A glutamate on a helix of the EthD domain-containing protein from Bacillales lies amid the largely helical site addressed here by an antibody Fv. A structure prediction model supplies every structure and binding outcome described, and none is measured.

Target sequence: MAKLIVIYEKPKDVEGFEKHYFGIHMPLARKFPKLTGASALRVVSAQNTDREPYLVVEAEFGSADDLRAALASAEGQAVTEDVANLIPFLHRPPVILIAE

Starting Fv, numbered sequentially along each chain: VH: EVQLQESGPSLVKPSQTLSLTCSVTGDSVENGLWSWIRKFPGNKLEYMGYIFYNDKRYYHPSLKSRISITRDTSKNQYYLQLNSVTTEDTATYYCARTNMDYWGQGTSVTVSS VL: DIVLTQSPATLSVTPGDSVSLSCRASQSISFLLHWYQQKSHESPRLLIKYASILASGIPSRFSGSGSGTDFTLSINSVETEDFGMYFCQQKYNSGKTFGGGTKLEIK

Co-folded model of the target and the binder:
Amino acid sequence: MAKLIVIYEKPKDVEGFEKHYFGIHMPLARKFPKLTGASALRVVSAQNTDREPYLVVEAEFGSADDLRAALASAEGQAVTEDVANLIPFLHRPPVILIAE
Amino acid sequence: EVQLQESGPSLVKPSQTLSLTCSVTGDSVENGLWSWIRKFPGNKLEYMGYIFYNDKRYYHPSLKSRISITRDTSKNQYYLQLNSVTTEDTATYYCARTNMDYWGQGTSVTVSS
Amino acid sequence: DIVLTQSPATLSVTPGDSVSLSCRASQSISFLLHWYQQKSHESPRLLIKYASILASGIPSRFSGSGSGTDFTLSINSVETEDFGMYFCQQKYNSGKTFGGGTKLEIK
């Protein structure tokens, strides 16, 4: 199994971020080909960090190859490009991890 | 308030390189996605490509061998370079931000001998 | 590549009429369609984003609908400042293709 993990820090504009994330970005992400699971978790506590993590998003795939193909697809490109629409609401771009 | 403005030559000879500048105020070219679009005679719009905040670039396949999009964050500008132009590159060129909610005023470019 | 077909090519109307402009995609693009207005000697102006969301500062007489392949821009009671070109654009892939446009002109 492979996961795409995205960590958003607390936005400078929380209302704008959530409106776009849940109204546009998340619907795009649900269209990843071969997606086997997805979650968006509000961070309620963080330790050993000077960042303020706010939202942790996970997208699960059957394999690293499936994840790679999903990112290269038209759907994946749309999700990646849409990060540019979230950035105005954030202090900095999200952390993006690929994990197995 | 975000503003974009194109600048560059209005006349370019065939086989030369077209170079255009987009000057941006009210936002940073370091962030987001910054586009070039052109409108041909006859009102046909063509999306040419973009530069993304992580330096990823997309170019229209028909232009891929001739086009380059770059930026200079210290001047808050991004650029279009189109090599080996022909009369078919005669168009009005626009720069635009991310969702194309802000467009430059456009610059008319004629390719003629 | 994704082709957007706009119809009609030209629409002649009298101020006060209500009109609908069509944009059809060659494949499903979900809700990822934008509408632009361009008047003579002006830059394009974003009217509708994501098929149905009115852009900031756009009058409420404009509305958008559709998803998948068939999209409509509606103008309720056309005003004299509404005459000009209307373009749809897909944002589904990086190609970001524009439609061929519809000219809205006075009858």

That glutamate, target E81, initially forms a salt bridge with light-chain K96 and hydrogen bonds with heavy-chain Y50 and light-chain S94. Each step modifies the working design, the best so far, and is compared with it.

Step 1 changes heavy-chain Y to R at position 50 and N to T at position 99, and light-chain K to Y at position 96. Y50 and K96 both bond to target E81, while N99 grazes target N85. Predicted affinity decreases sharply, and no reliable complex emerges. Replacing two partners of E81 may be responsible, despite the positive charge that arginine brings.

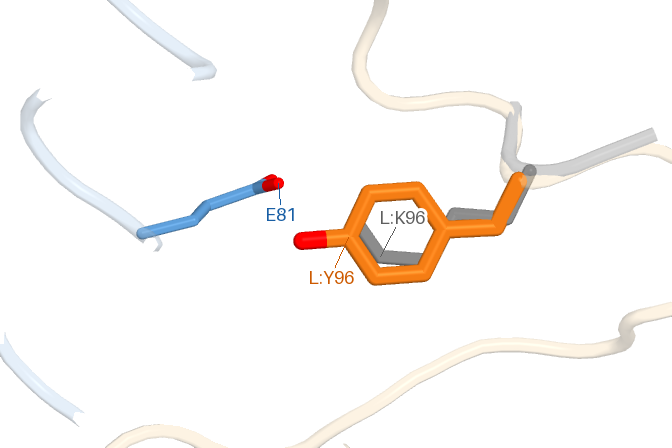
Light-chain K to Y at position 96 near target E81, with the old side chain gray, the new one orange and target residues blue. These views use one predicted model apiece and draw its polar contacts as dashes; the text follows the consensus of the predictions, so the two can differ.

Step 2 changes heavy-chain G to L at position 32 and N to D at position 99, residues that skim target A84 and N85, respectively. The pair is expected to reduce affinity greatly. The model cannot place the variant with confidence; added bulk or added negative charge could be the cause.

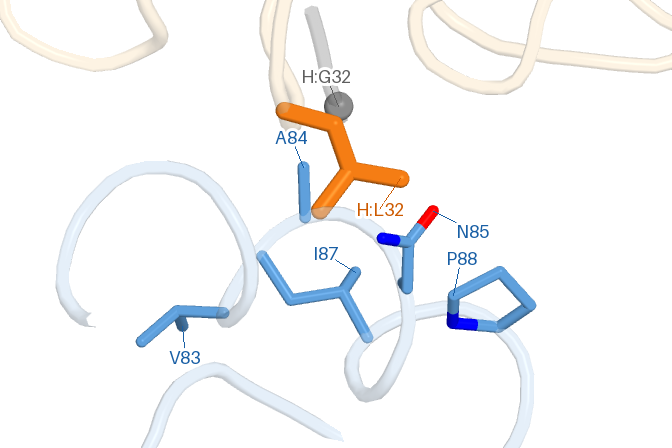
Heavy-chain G to L at position 32, with target A84, N85 and I87.

Step 3 changes heavy-chain L to W at position 33, where leucine rests against target E81. A large decrease in predicted affinity follows, with no dependable binding mode. The indole may be too large for the space beside the glutamate.

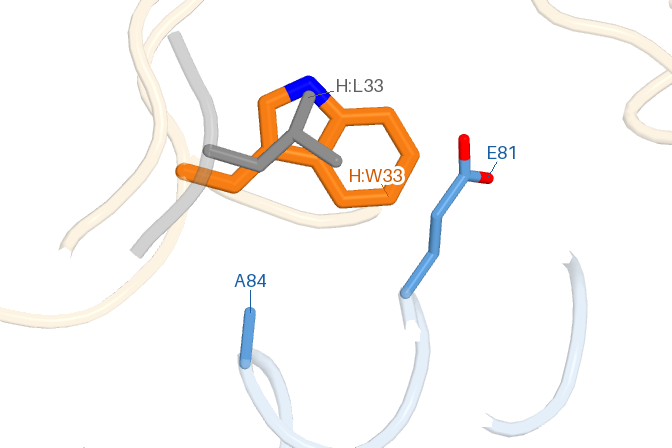
Heavy-chain L to W at position 33, with target E81 and A84.

Step 4 changes heavy-chain L to S at position 33, beside target E81, and light-chain Y to E at position 50. This tyrosine contacts target H20 and I24 and hydrogen-bonds to N85. Predicted affinity decreases steeply, and the pose is uncertain. Both changes remove nonpolar surface, and the new carboxylate may be repelled by target D82.

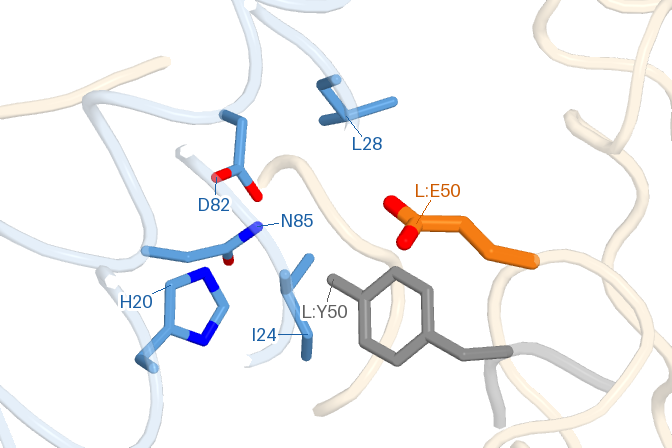
Light-chain Y to E at position 50, with target H20, I24, D82 and N85.

Step 5 changes heavy-chain Y to V at position 50, light-chain Y to R at position 50 and light-chain S to W at position 94. The old residues hydrogen-bond to target E81, to N85, and to Q77 and E81, respectively. The combination is expected to reduce affinity severely. No credible pose results, perhaps because several polar anchors are disturbed together.

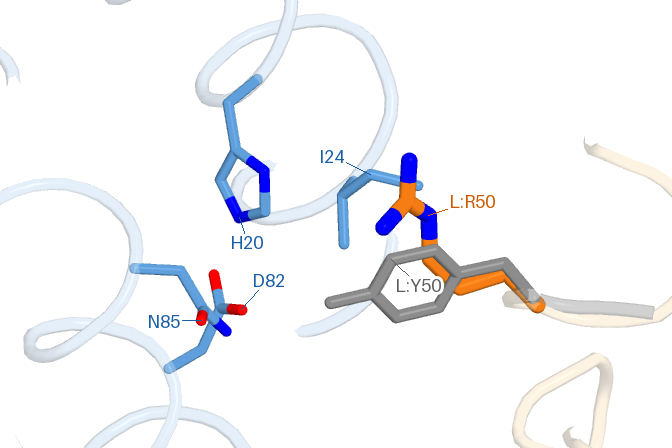
Light-chain Y to R at position 50, with target H20, I24, D82 and N85.

Step 6 changes heavy-chain N to I at position 31, and light-chain Y to W at position 92 and N to F at position 93. N31 meets target I87, Y92 lies against A74 and hydrogen-bonds to E75, and N93 brushes A74. Predicted affinity decreases markedly, leaving the complex unresolved. Adjacent bulky rings may crowd the start of the target helix, although no change is tested alone.

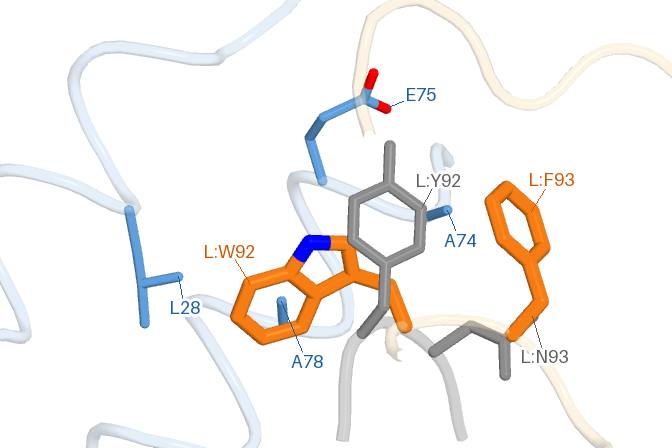
Light-chain Y to W at position 92 and N to F at position 93, with target A74, E75 and A78.

Step 7 changes light-chain L to I at position 32, which contacts target L28. Predicted affinity is essentially unchanged, and leucine stays. Isoleucine only grazes target A78, while light-chain F31 loses its contact with I24 and S94 its hydrogen bond to E81. These interactions appear dispensable here.

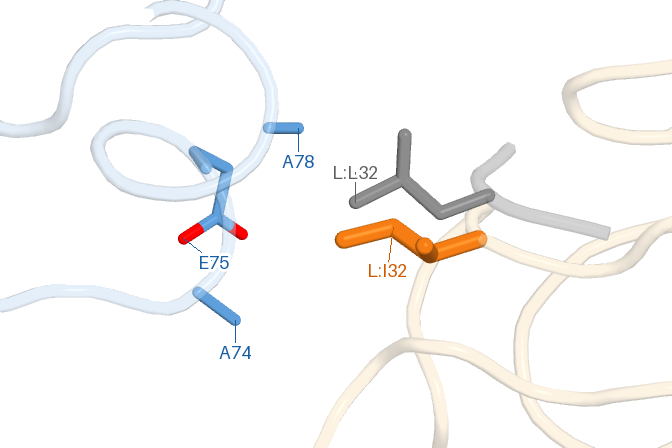
Light-chain L to I at position 32, with target A74, E75 and A78.

Step 8 changes heavy-chain L to V at position 33, against target E81. This is expected to reduce affinity substantially, and the Fv finds no trustworthy placement. Since both a larger and a smaller hydrophobic residue fare poorly, the position probably depends on leucine's particular reach and shape.

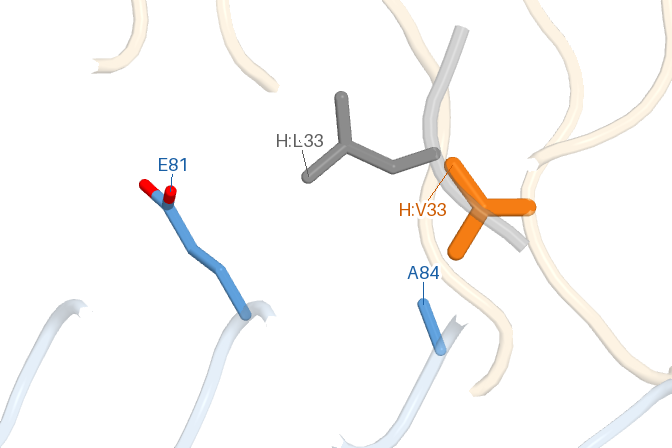
Heavy-chain L to V at position 33, with target E81 and A84.

Step 9 changes heavy-chain Y to M at position 53, and light-chain S to Q at position 30 and K to L at position 91. Y53 covers target V83, I87 and P93, S30 meets K31, and K91 lightly contacts A78. Predicted affinity decreases greatly, without a settled pose. Losing the tyrosine's fit to that hydrophobic patch is one possible explanation among the three changes.

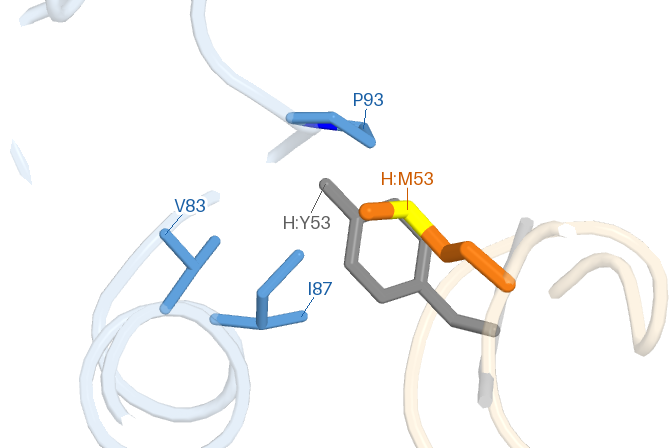
Heavy-chain Y to M at position 53, with target V83, I87 and P93.

Step 10 changes light-chain I to V at position 53, in marginal contact with target I24. Predicted affinity increases, and this variant becomes the working design. Valine makes no persistent target contact at this stage, so the contacts do not explain the gain.

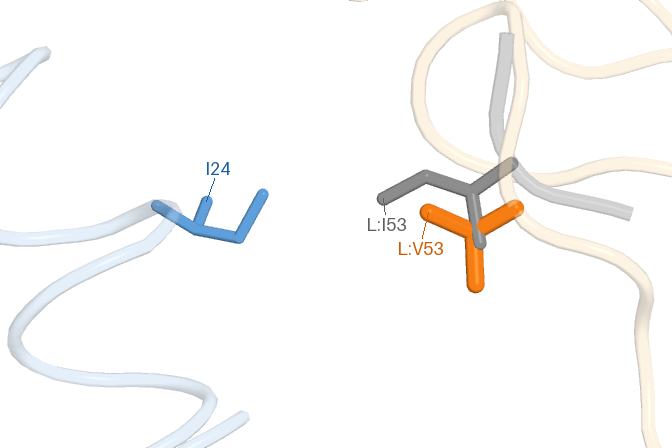
Light-chain I to V at position 53, with target I24.

Step 11 changes light-chain L to D at position 32, next to target L28. The change is expected to reduce affinity drastically, and no convincing complex forms. As isoleucine is tolerated, the likely difficulty is burying a charge in nonpolar surroundings.

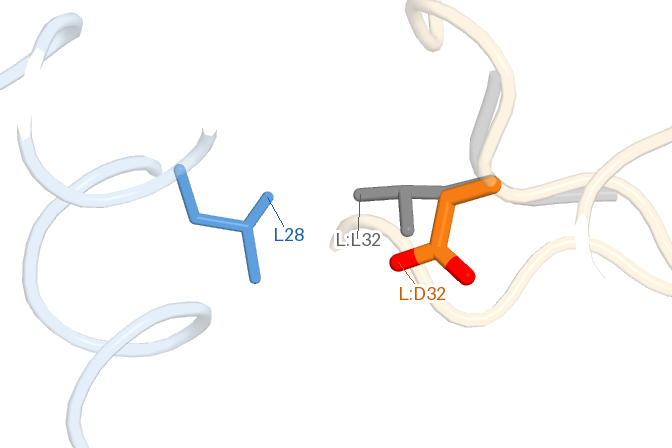
Light-chain L to D at position 32, with target L28.

Step 12 changes heavy-chain Y to W at position 53, over target V83, I87 and P93. Predicted affinity decreases. Tryptophan keeps P93 and reaches I96 but gives up V83 and I87; heavy-chain F52 also loses target A84, and light-chain Y92 its hydrogen bond to E75. The larger ring seems to shift the Fv's seating on the helix.

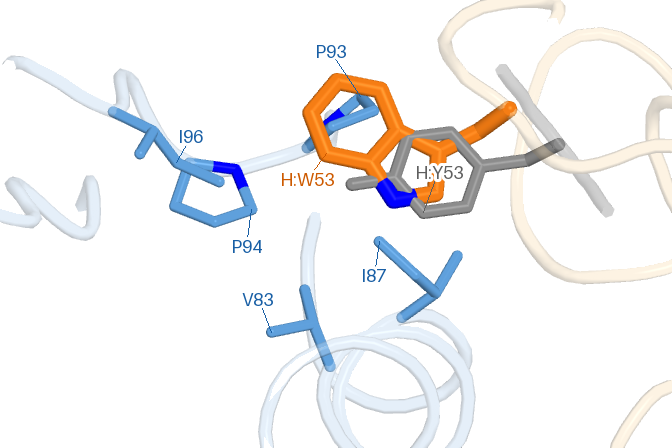
Heavy-chain Y to W at position 53, with target V83, I87, P93 and I96.

Step 13 changes heavy-chain N to Y at position 31 and Y to Q at position 58. N31 contacts target I87, whereas Y58 has no consistent partner. The pair is expected to enhance affinity, and both are carried forward. Y31 spans I87 and P93, Q58 grazes Q77 and E81, and light-chain L32 gains target A78. Broader hydrophobic coverage may help, though the two contributions cannot be separated.

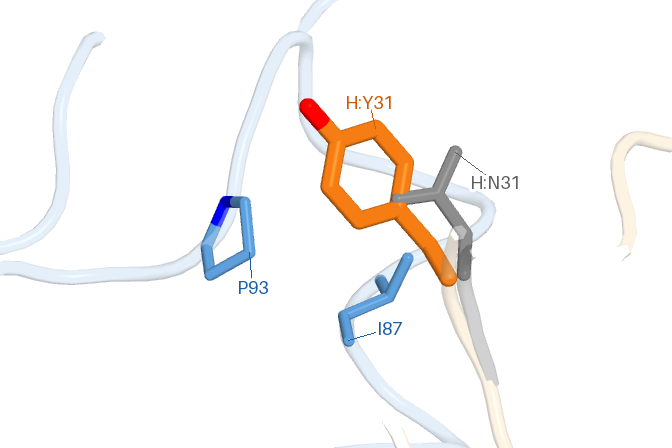
Heavy-chain N to Y at position 31, with target I87 and P93.

Step 14 changes heavy-chain Y to D at position 31 and light-chain Y to F at position 92. Y31 lies on target I87 and P93, and Y92 contacts A74 and hydrogen-bonds to E75. Predicted affinity decreases sharply, and the binding mode becomes indeterminate. Aspartate probably suits the nonpolar patch poorly, and phenylalanine lacks the hydroxyl for E75.

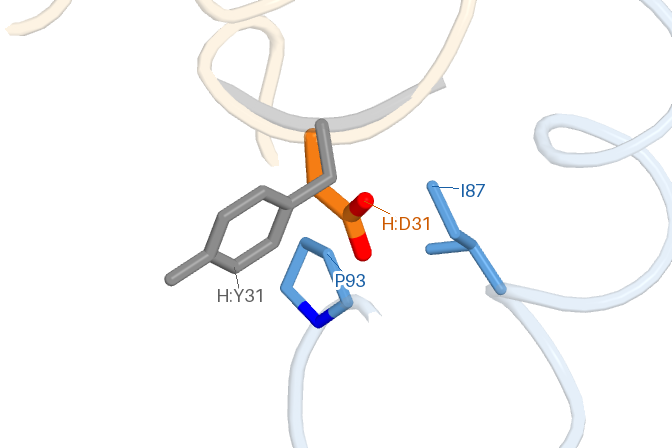
Heavy-chain Y to D at position 31, with target I87 and P93.

Step 15 changes heavy-chain T to N at position 98 and N to S at position 99, and light-chain F to W at position 31. T98 contacts target A84 and N85, N99 by now hydrogen-bonds to N85, and F31 meets L28 and K31. Predicted affinity increases, so all three enter the working design. N98 hydrogen-bonds to the A84 backbone, S99 and W31 keep their predecessors' partners, and heavy-chain Y31 gains target R92. The backbone bond and the broader ring may both contribute, but neither is isolated.

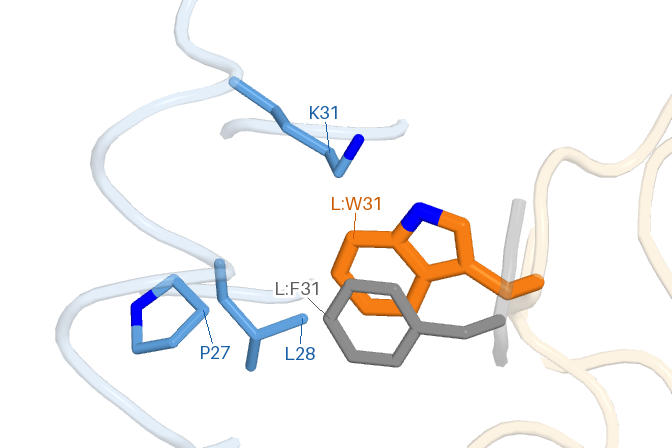
Light-chain F to W at position 31, with target P27, L28 and K31.

Step 16 changes heavy-chain E to R at position 30 and F to N at position 52. E30 has no regular target contact, while F52 lies across target T80, E81 and A84. Together they are expected to reduce affinity strongly. No reliable pose remains, plausibly because a small amide cannot cover the helix as the ring does.

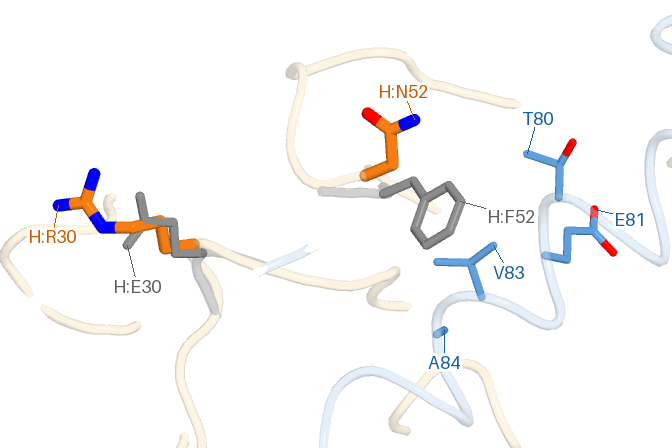
Heavy-chain E to R at position 30 and F to N at position 52, with target T80, E81 and A84.

Step 17 changes heavy-chain R to N at position 97 and S to G at position 99, and light-chain Y to A at position 92. R97 skims target P88, S99 hydrogen-bonds to N85, and Y92 rests on A74. There is a large decrease in predicted affinity, and placement is doubtful. All three side chains shrink, which may remove support along the helix.

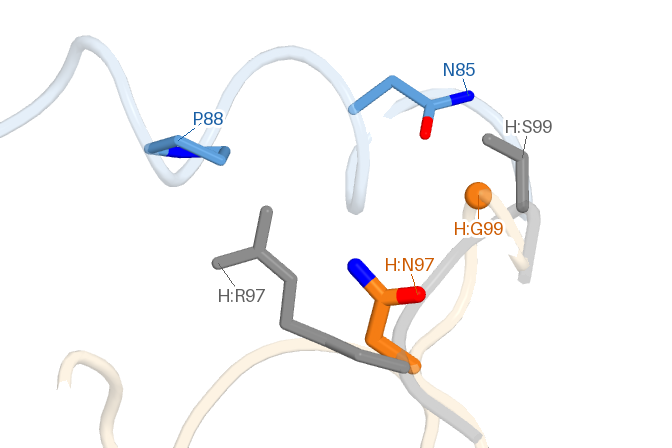
Heavy-chain R to N at position 97 and S to G at position 99, with target N85 and P88.

Step 18 changes heavy-chain L to T at position 33, beside target E81, and light-chain Y to E at position 50. That tyrosine now contacts target I24 and L28 and hydrogen-bonds to D82. Predicted affinity decreases steeply, with no well-defined complex. As in step 4, loss of leucine's fit or an acid facing D82 could be responsible.

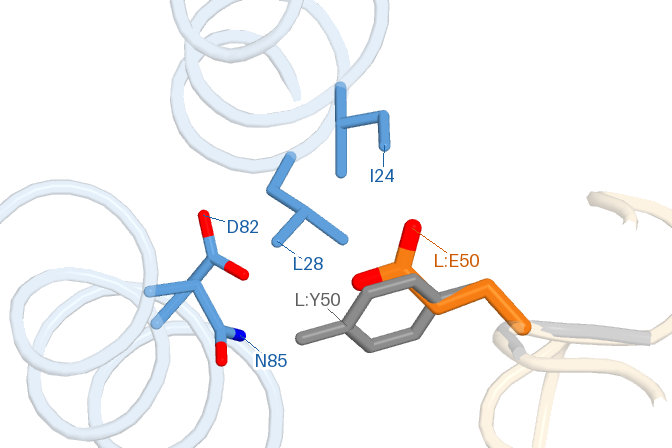
Light-chain Y to E at position 50, with target I24, L28, D82 and N85.

The best design is that of step 15, which retains the changes of steps 10 and 13. Its predicted affinity is far higher than at the start, and its interface is modelled with moderate confidence. In this model, heavy-chain Q58 hydrogen-bonds to target Q77 and light-chain V53 contacts I24.

Final Fv: VH: EVQLQESGPSLVKPSQTLSLTCSVTGDSVEYGLWSWIRKFPGNKLEYMGYIFYNDKRQYHPSLKSRISITRDTSKNQYYLQLNSVTTEDTATYYCARNSMDYWGQGTSVTVSS VL: DIVLTQSPATLSVTPGDSVSLSCRASQSISWLLHWYQQKSHESPRLLIKYASVLASGIPSRFSGSGSGTDFTLSINSVETEDFGMYFCQQKYNSGKTFGGGTKLEIK

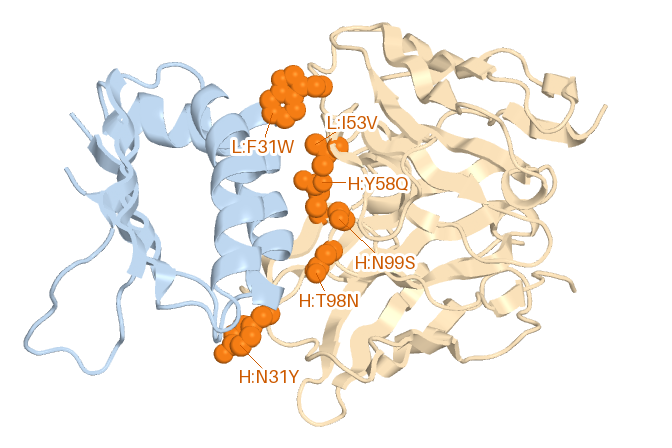
The final complex, with the target pale blue, the Fv pale orange and side chains that differ from the start as orange spheres.

The predictions favor surrounding target E81 with light-chain K96 for charge pairing, heavy-chain Y50 for hydrogen bonding, and heavy-chain L33 and F52 for close packing. The hydrophobic patch at target V83, I87 and P93 suits tyrosines at heavy-chain positions 31 and 53, and target A84 and N85 suit small polar residues at heavy-chain positions 98 and 99. On the light chain, the favored arrangement is W31 and Y50 against target L28, V53 beside I24, an aliphatic residue at position 32, and Y92 against A74. Many of these preferences rest on combined changes. The clearest things to avoid are a larger or smaller residue at heavy-chain position 33, tryptophan at heavy-chain position 53 and an acid at light-chain position 32; variants that replace either Y50 or put an acid at heavy-chain position 31 are also disfavored.